Editing a minibinder against a cupin type-2 domain-containing protein

Target sequence: MDTTFFKLFADIPVKEIAPGYFSKLVHTANNTLNFIDVTAGSTVPHHQHVHEQLSFVLEGVFELTIDGNAQVLDKGMYAVIPSNVWHSGRAVTACKLIDVFSPVREDYQKL

Starting binder, 71 residues: MSVREEIEEELKKSKEYYKEIGLIIKGVDSLFELFEKELNIDPEEGEKESEKELKKIVEYVKKNGKPPLFP

Predicted structure:
Amino acid sequence: MDTTFFKLFADIPVKEIAPGYFSKLVHTANNTLNFIDVTAGSTVPHHQHVHEQLSFVLEGVFELTIDGNAQVLDKGMYAVIPSNVWHSGRAVTACKLIDVFSPVREDYQKL
Amino acid sequence: MSVREEIEEELKKSKEYYKEIGLIIKGVDSLFELFEKELNIDPEEGEKESEKELKKIVEYVKKNGKPPLFP
């Protein structure tokens, strides 16, 4: 298998990027994808970053607040967090999320 | 010294990441202020919950030598 182009998701190491956030990270030239298992009760403090972010909920219940707008998200829902917009969150249950960042999260690349 | 002040002093020992830690502490405060308003929880209970979150961050920094990188 030519590993330049073809990869096994199972080979990606799991990293705890924050308390209760267990991630497999995939970086391209323009994007970072973050495949996350989140433990129930885990939080995201109110913060912001330059990266535009999409957050897809594949499983569980996650409460997300974007620019003061709170929404309970569950399976099949996603959110768009524009560049430099403040957000915070909490996993009401254990969750499986996919986050997409543009541009690349260089801080994640250094993990 | 209060429990919270002790937690903050422990976090501030990370001279390399002092600014990042300060922002995280403020972010935790903002999150729990929202919970107190939206969920009508007692401020004393809100303070206890924020202390629990800050303690998790302390343990993370001790274990990893760097602040968490929240999504």

The binder's second helix lies against target Thr43, Pro45 and His46, extending to target Thr65 and Arg90. Its third helix covers target Glu16 through Pro19, and its C-terminal loop reaches target His47, Arg105 and Tyr108.

None of these binders has been made or assayed, so all structures and outcomes are computed. Each step edits the parent, the best design so far. Residues belong to the binder unless marked as the target's.

1. Problem: What follows from Leu31 to Tyr, Phe35 to Trp and Pro71 to Glu? Solution: The set is predicted to diminish binding sharply and is dropped. In the parent, Leu31 rests on target Thr43 and Pro45, Phe35 on target Arg90, and Pro71 on target Ile17 and Tyr21. The variant cannot be placed reliably. Added bulk or charge may be responsible, but no edit can be singled out.

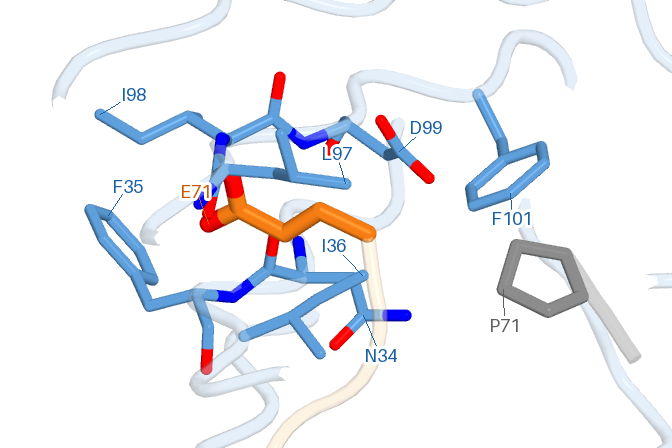
Pro71 to Glu, overlaid on the parent's pose, with the old side chain gray, the new one orange, and target residues including Asn34, Ile36, Asp99 and Phe101 blue. These views use one predicted model apiece and draw its polar contacts as dashes; the text follows the consensus of the predictions, so the two can differ.

2. Problem: How do Ile24 to Phe, Leu31 to Trp and Phe70 to Thr fare? Solution: The variant is far inferior by the score, so the parent stays. Ile24 only grazes target Pro45, which Leu31 also contacts, while Phe70 spans target Ala18, Pro19, Val44 and Pro45. Threonine probably cannot cover that nonpolar patch, though without a dependable pose, crowding by the new rings is also plausible.

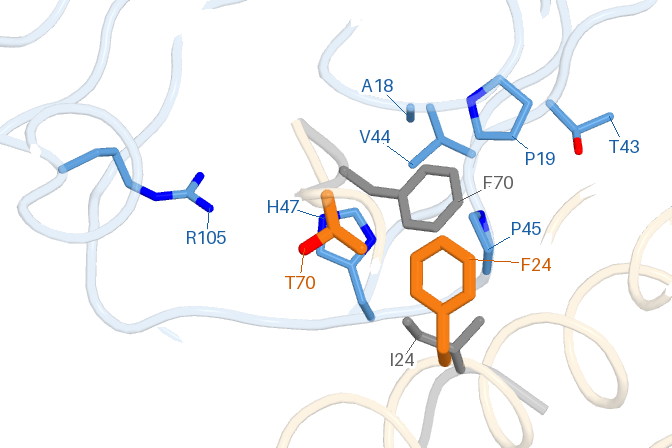
Phe70 to Thr and Ile24 to Phe, with target Ala18, Pro19, Val44 and Pro45.

3. Problem: What about Leu34 to Phe, Leu39 to Tyr and Tyr60 to Phe? Solution: Together they are predicted to boost binding, and all are kept. On helix 2, position 34 shifts from target Thr65 to Ala70, and Tyr39 newly brushes target Glu63. On helix 3, Phe60 still covers target Glu16 through Pro19 but loses tyrosine's hydrogen bonds to that backbone. The gain belongs to the group.

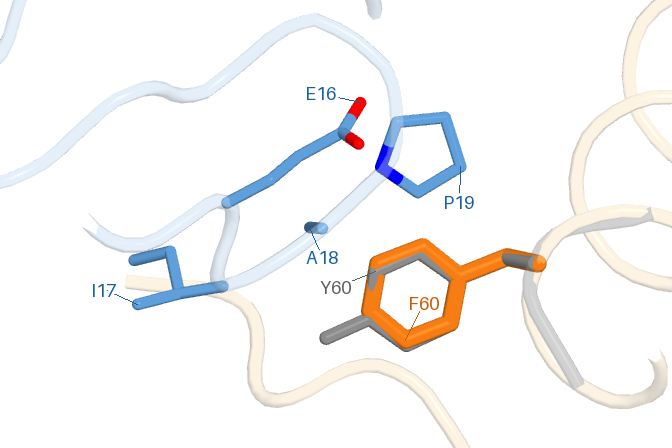
Tyr60 to Phe, beside target Glu16 through Pro19.

4. Problem: What does Lys66 to Arg do in the C-terminal loop? Solution: It is predicted to be neutral and is not kept. Lysine skims target Leu111, whereas arginine lies against it and hydrogen-bonds to the backbone of target Glu16 and Ile17. The cost of immobilizing a flexible, hydrated side chain may cancel these gains.

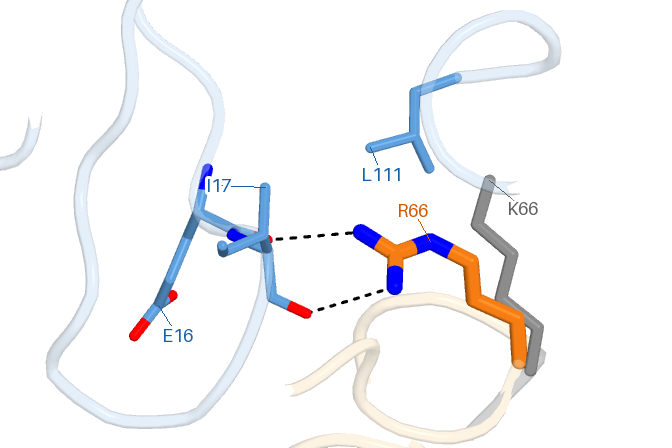
Lys66 to Arg, with target Glu16, Ile17 and Leu111.

5. Problem: How does Phe35 to Tyr on helix 2 compare? Solution: The edit is predicted to be beneficial and joins the parent. The ring stays against target Arg90, and the added hydroxyl hydrogen-bonds to target Glu63. The likely advantage is a donor for that carboxylate at no cost in packing.

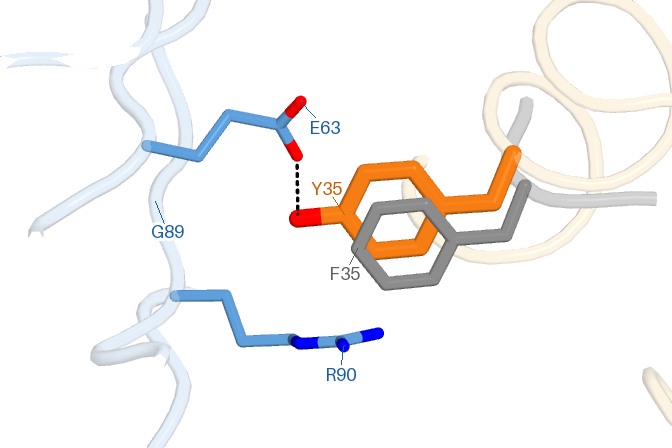
Phe35 to Tyr, with target Glu63, Gly89 and Arg90.

6. Problem: What comes of Tyr35 to Asp, Phe60 to Tyr and Phe70 to Leu? Solution: They are predicted to be strongly deleterious and are discarded. The variant's placement is uncertain, leaving only the parent's contacts as a guide. Aspartate might repel target Glu63, and leucine might cover less of target Ala18, Pro19, Val44 and Pro45. Tyr60 simply restores the starting residue.

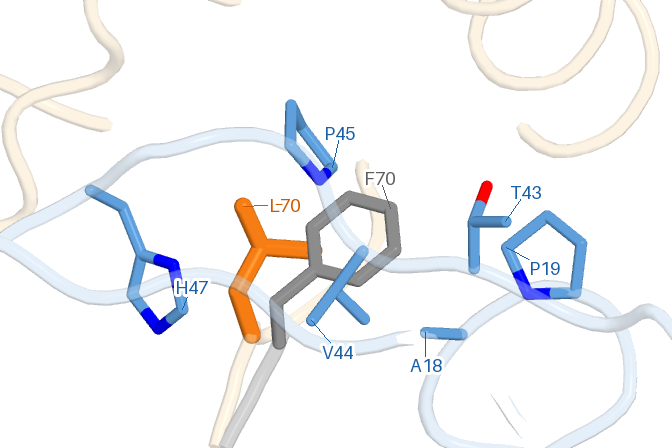
Phe70 to Leu, with target Ala18, Pro19, Val44 and Pro45.

7. Problem: What is the effect of Lys55 to Arg on helix 3? Solution: It is predicted to diminish binding greatly, so lysine stays. Neither side chain holds a lasting contact with the target. Elsewhere, Tyr35 loses its packing against target Arg90, but the contacts do not explain so large a drop.

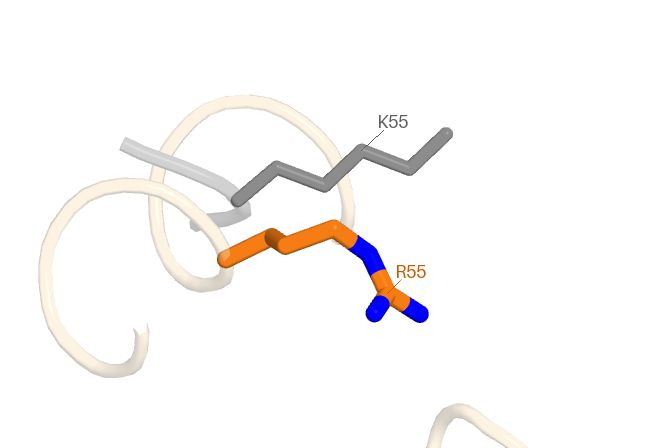
Lys55 to Arg, with no target residue near enough to draw.

8. Problem: How do Glu53 to Leu, Phe60 to Ile and Lys63 to Phe perform? Solution: This helix 3 variant is far inferior by the score and is set aside. In the parent, Glu53 hydrogen-bonds to target Thr43, Phe60 covers target Glu16 through Pro19, and Lys63 just reaches target Glu16. No reliable complex emerges. Losing the flat ring at 60 is one possible cause, inseparable here from the other edits.

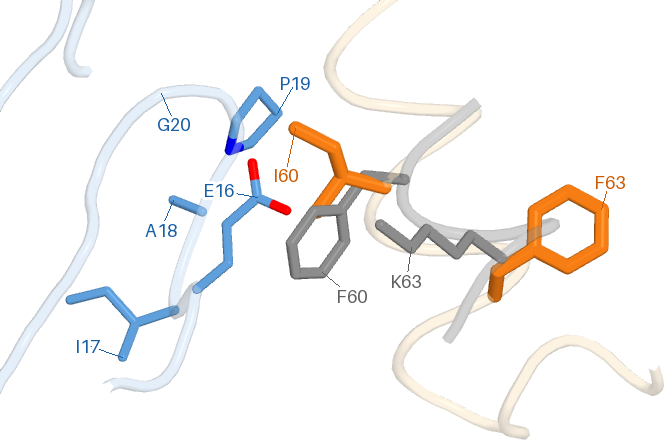
Lys63 to Phe and Phe60 to Ile, overlaid on the parent's pose beside target Glu16 through Gly20.

9. Problem: What happens with Pro68 to Ile? Solution: The edit is predicted to be highly deleterious and is rejected. Pro68 sits against target Ala18 and Pro19, while the isoleucine variant has no well-defined pose. Proline restricts the backbone, so it may also hold the loop in shape for Leu69, Phe70 and Pro71.

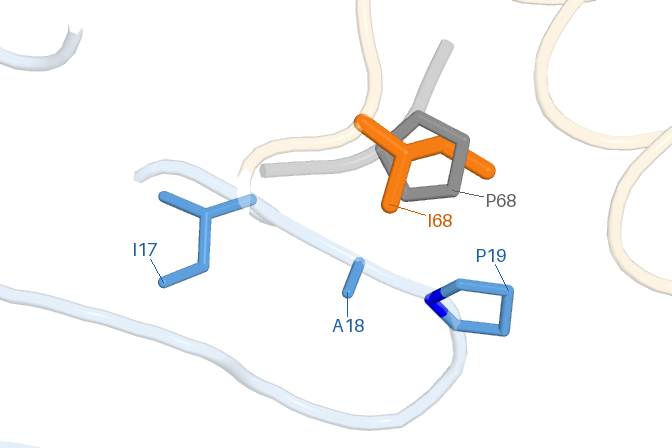
Pro68 to Ile, with target Ile17, Ala18 and Pro19.

10. Problem: What does Glu53 to Leu do alone? Solution: It is predicted to boost binding and is carried forward. Leucine gives up the hydrogen bond to target Thr43 but still packs there. Leu31 trades target Thr43 for Pro45 and His46, Phe70 trades target Pro19 for His47, and Tyr35 eases off target Arg90. Leucine may suit threonine's methyl group and be cheaper to bury than a charge, though the wider rearrangement could also contribute.

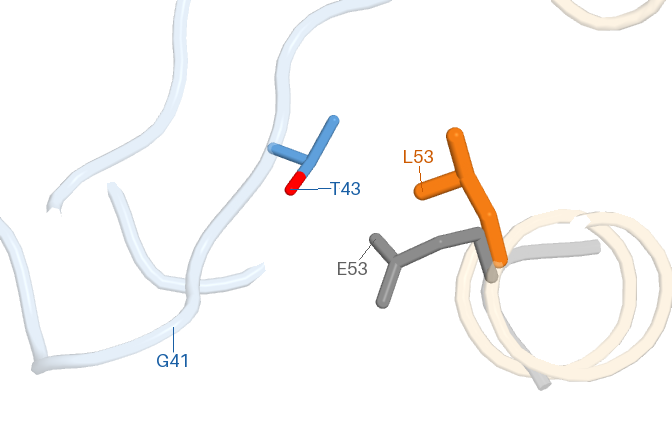
Glu53 to Leu, with target Gly41 and Thr43.

11. Problem: How do Tyr35 to Ser, Lys56 to Arg and Phe60 to Trp compare? Solution: They are far inferior by the score, and none is kept. Serine loses tyrosine's light contacts with target Thr43, Glu63 and Arg90, while Arg56 and Trp60 keep their predecessors' partners. Leu31 also leaves target Pro45, and Phe70's backbone loses a hydrogen bond to target Tyr108. The larger side chains may unseat the binder, but the cause is not isolated.

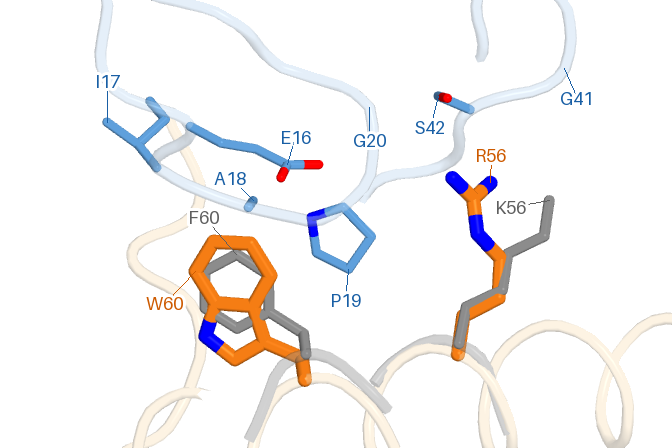
Phe60 to Trp and Lys56 to Arg, with target Glu16 through Gly20, Gly41 and Ser42.

12. Problem: What does Lys66 to Arg do in the current parent? Solution: It is again predicted to be neutral and is left out. Lysine has no stable partner here, while arginine meets target Leu111 and hydrogen-bonds to the backbone of target Glu16. Phe70's backbone bond to target Tyr108 disappears, perhaps offsetting the additions.

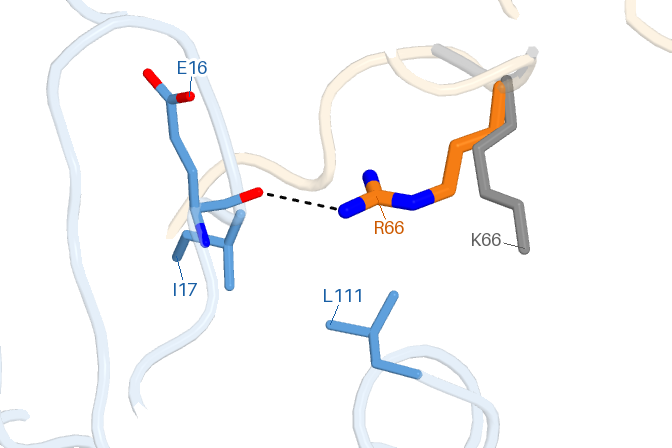
Lys66 to Arg, beside target Glu16, Ile17 and Leu111.

13. Problem: What follows from Glu49 to Gln on helix 3? Solution: The variant is level with the parent by the score, and the parent stays. Neither residue engages the target steadily, so this charge seems to matter little. Leu31 picks up target Ser88 without evident benefit.

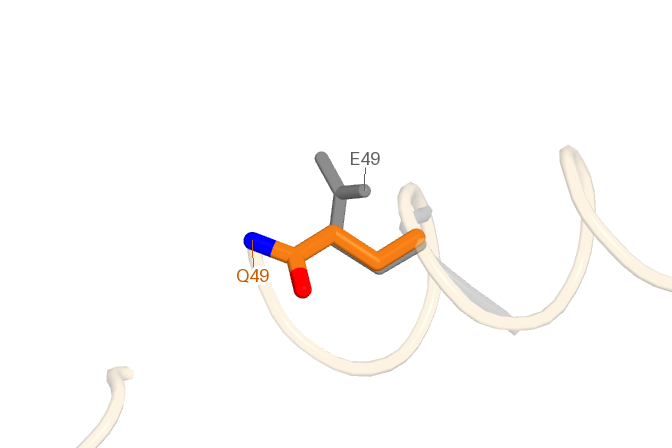
Glu49 to Gln, with no target residue close enough to show.

14. Problem: What about Phe34 to Gln, Leu53 to Thr and Leu69 to Gln? Solution: The set is predicted to diminish binding and is dropped. Gln34 hydrogen-bonds to target His46 and Thr65 but loses the ring's reach to target Gly68 and Ala70. Thr53 only grazes target Thr43, and Gln69 keeps its backbone bonds but loses target Leu111. Glu38 also nears the like-charged target Glu63. These costs apparently outweigh the new bonds and some packing regained by Leu31 and Tyr35.

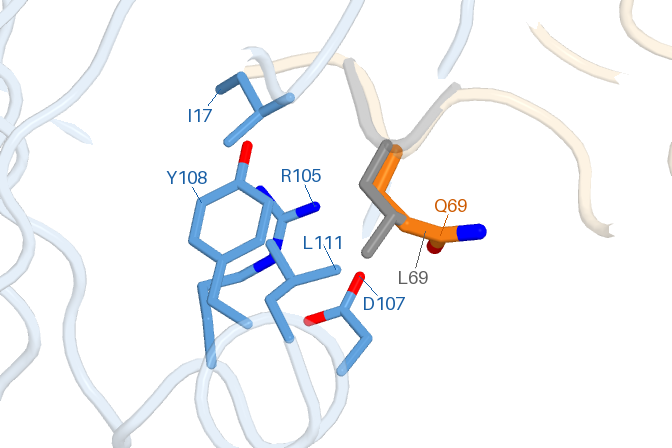
Leu69 to Gln, with target Ile17, Asp107, Tyr108 and Leu111.

15. Problem: How does Phe60 to Arg fare? Solution: It is predicted to be strongly deleterious, so phenylalanine stays. Arginine forms a salt bridge with target Glu16, hydrogen-bonds to that residue's backbone and still lies along target Ile17, Ala18 and Pro19. This largely nonpolar stretch seems to prefer an aromatic ring to a charged group that must shed water.

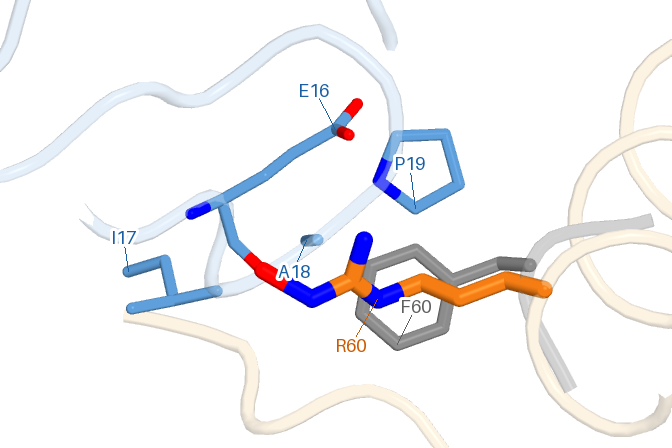
Phe60 to Arg, with target Glu16 through Pro19.

16. Problem: What is the effect of Glu38 to Arg on helix 2? Solution: The charge reversal is predicted to be neutral and is not adopted. Glutamate has no persistent target contact, and arginine reaches target Ala70, while Leu31 gains target Ser88. These additions are probably too peripheral to matter.

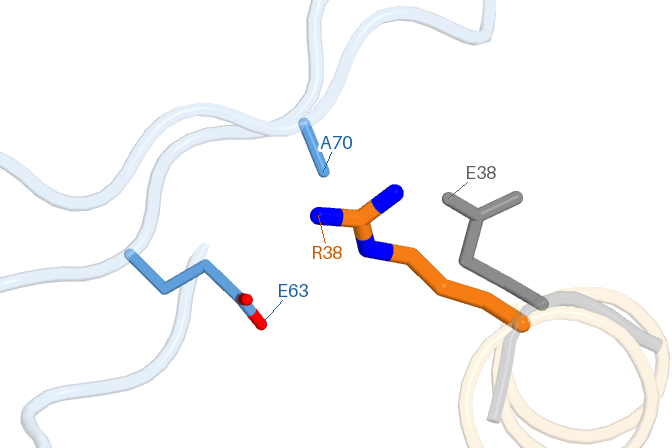
Glu38 to Arg, with target Glu63 and Ala70.

17. Problem: What happens with Gly27 to Ile on helix 2? Solution: It is predicted to diminish binding severely and is rejected. Gly27 makes a backbone-to-backbone hydrogen bond with target His46. The variant cannot be positioned with confidence, plausibly because a branched side chain blocks such a close approach.

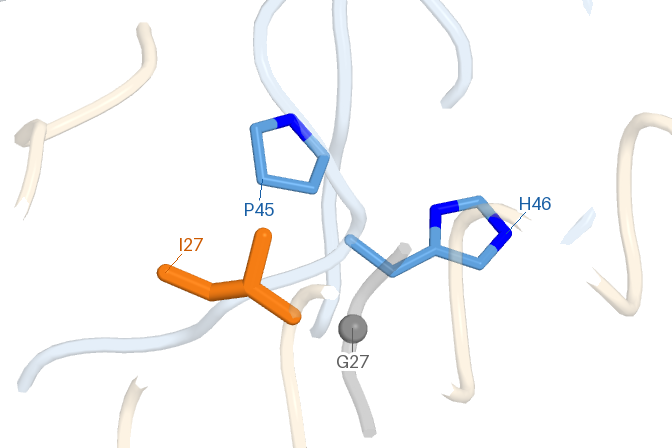
Gly27 to Ile, overlaid on the parent's pose beside target Pro45 and His46.

18. Problem: What does Phe60 to Tyr do alone? Solution: It is predicted to be neutral, and the parent stands. The ring covers the same stretch and restores hydrogen bonds to the backbone of target Glu16 and Ile17. Leu31 also gains packing with target Ser88, and Tyr39 with target Glu63. The hydroxyl appears optional, suggesting that step 3 owes more to its helix 2 edits.

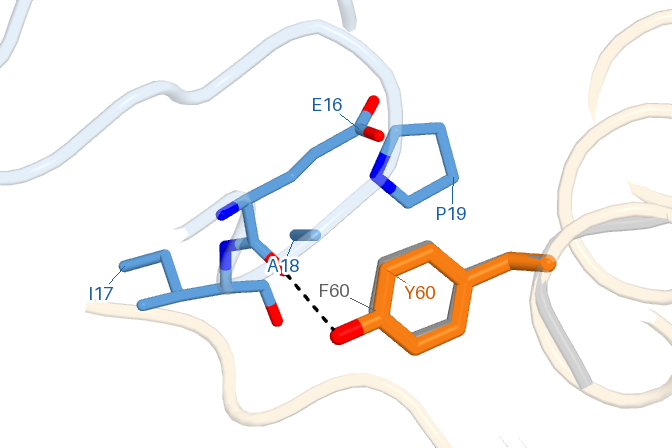
Phe60 to Tyr, with target Glu16 through Pro19.

The best design comes from step 10 and is far superior to the start by the score. It carries Leu34 to Phe, Phe35 to Tyr, Leu39 to Tyr, Glu53 to Leu and Tyr60 to Phe.

Final binder: MSVREEIEEELKKSKEYYKEIGLIIKGVDSLFEFYEKEYNIDPEEGEKESEKLLKKIVEFVKKNGKPPLFP

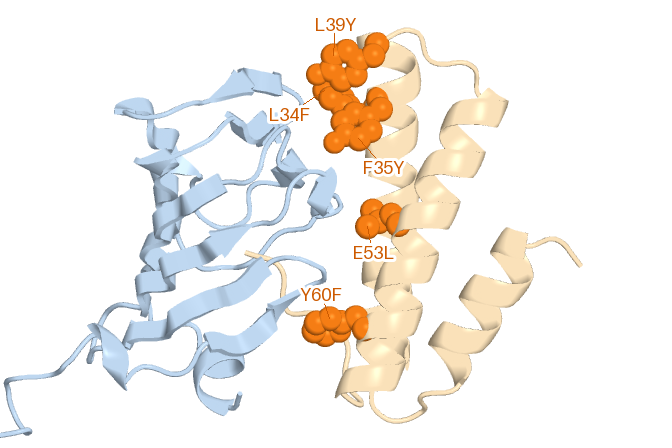
The whole final complex, with the target pale blue, the binder pale orange and side chains that differ from the start as orange spheres.

On helix 2, the predictions favor glycine at 27 against target His46, leucine at 31 on target Pro45 and His46, and phenylalanine at 34 over target Thr65, Gly68 and Ala70. They also favor tyrosines at 35 and 39 near target Glu63, with Tyr39 supplying the hydrogen bond in the confidently modelled final complex. On helix 3, they favor leucine at 53 against target Thr43, and phenylalanine or tyrosine at 60 over target Glu16 through Pro19. The loop from Pro68 to Pro71 is best kept, since it combines nonpolar packing with backbone hydrogen bonds. The evidence for positions 31, 34, 39 and 69 to 71 comes only from grouped edits.

The predictions argue against bulk at 27, isoleucine at 68, arginine at 55 or 60, and making 34, 53 and 69 polar together. Extra contacts from arginine at 38 or 66 bring no predicted gain, and a new hydrogen bond looks most promising where it preserves existing packing.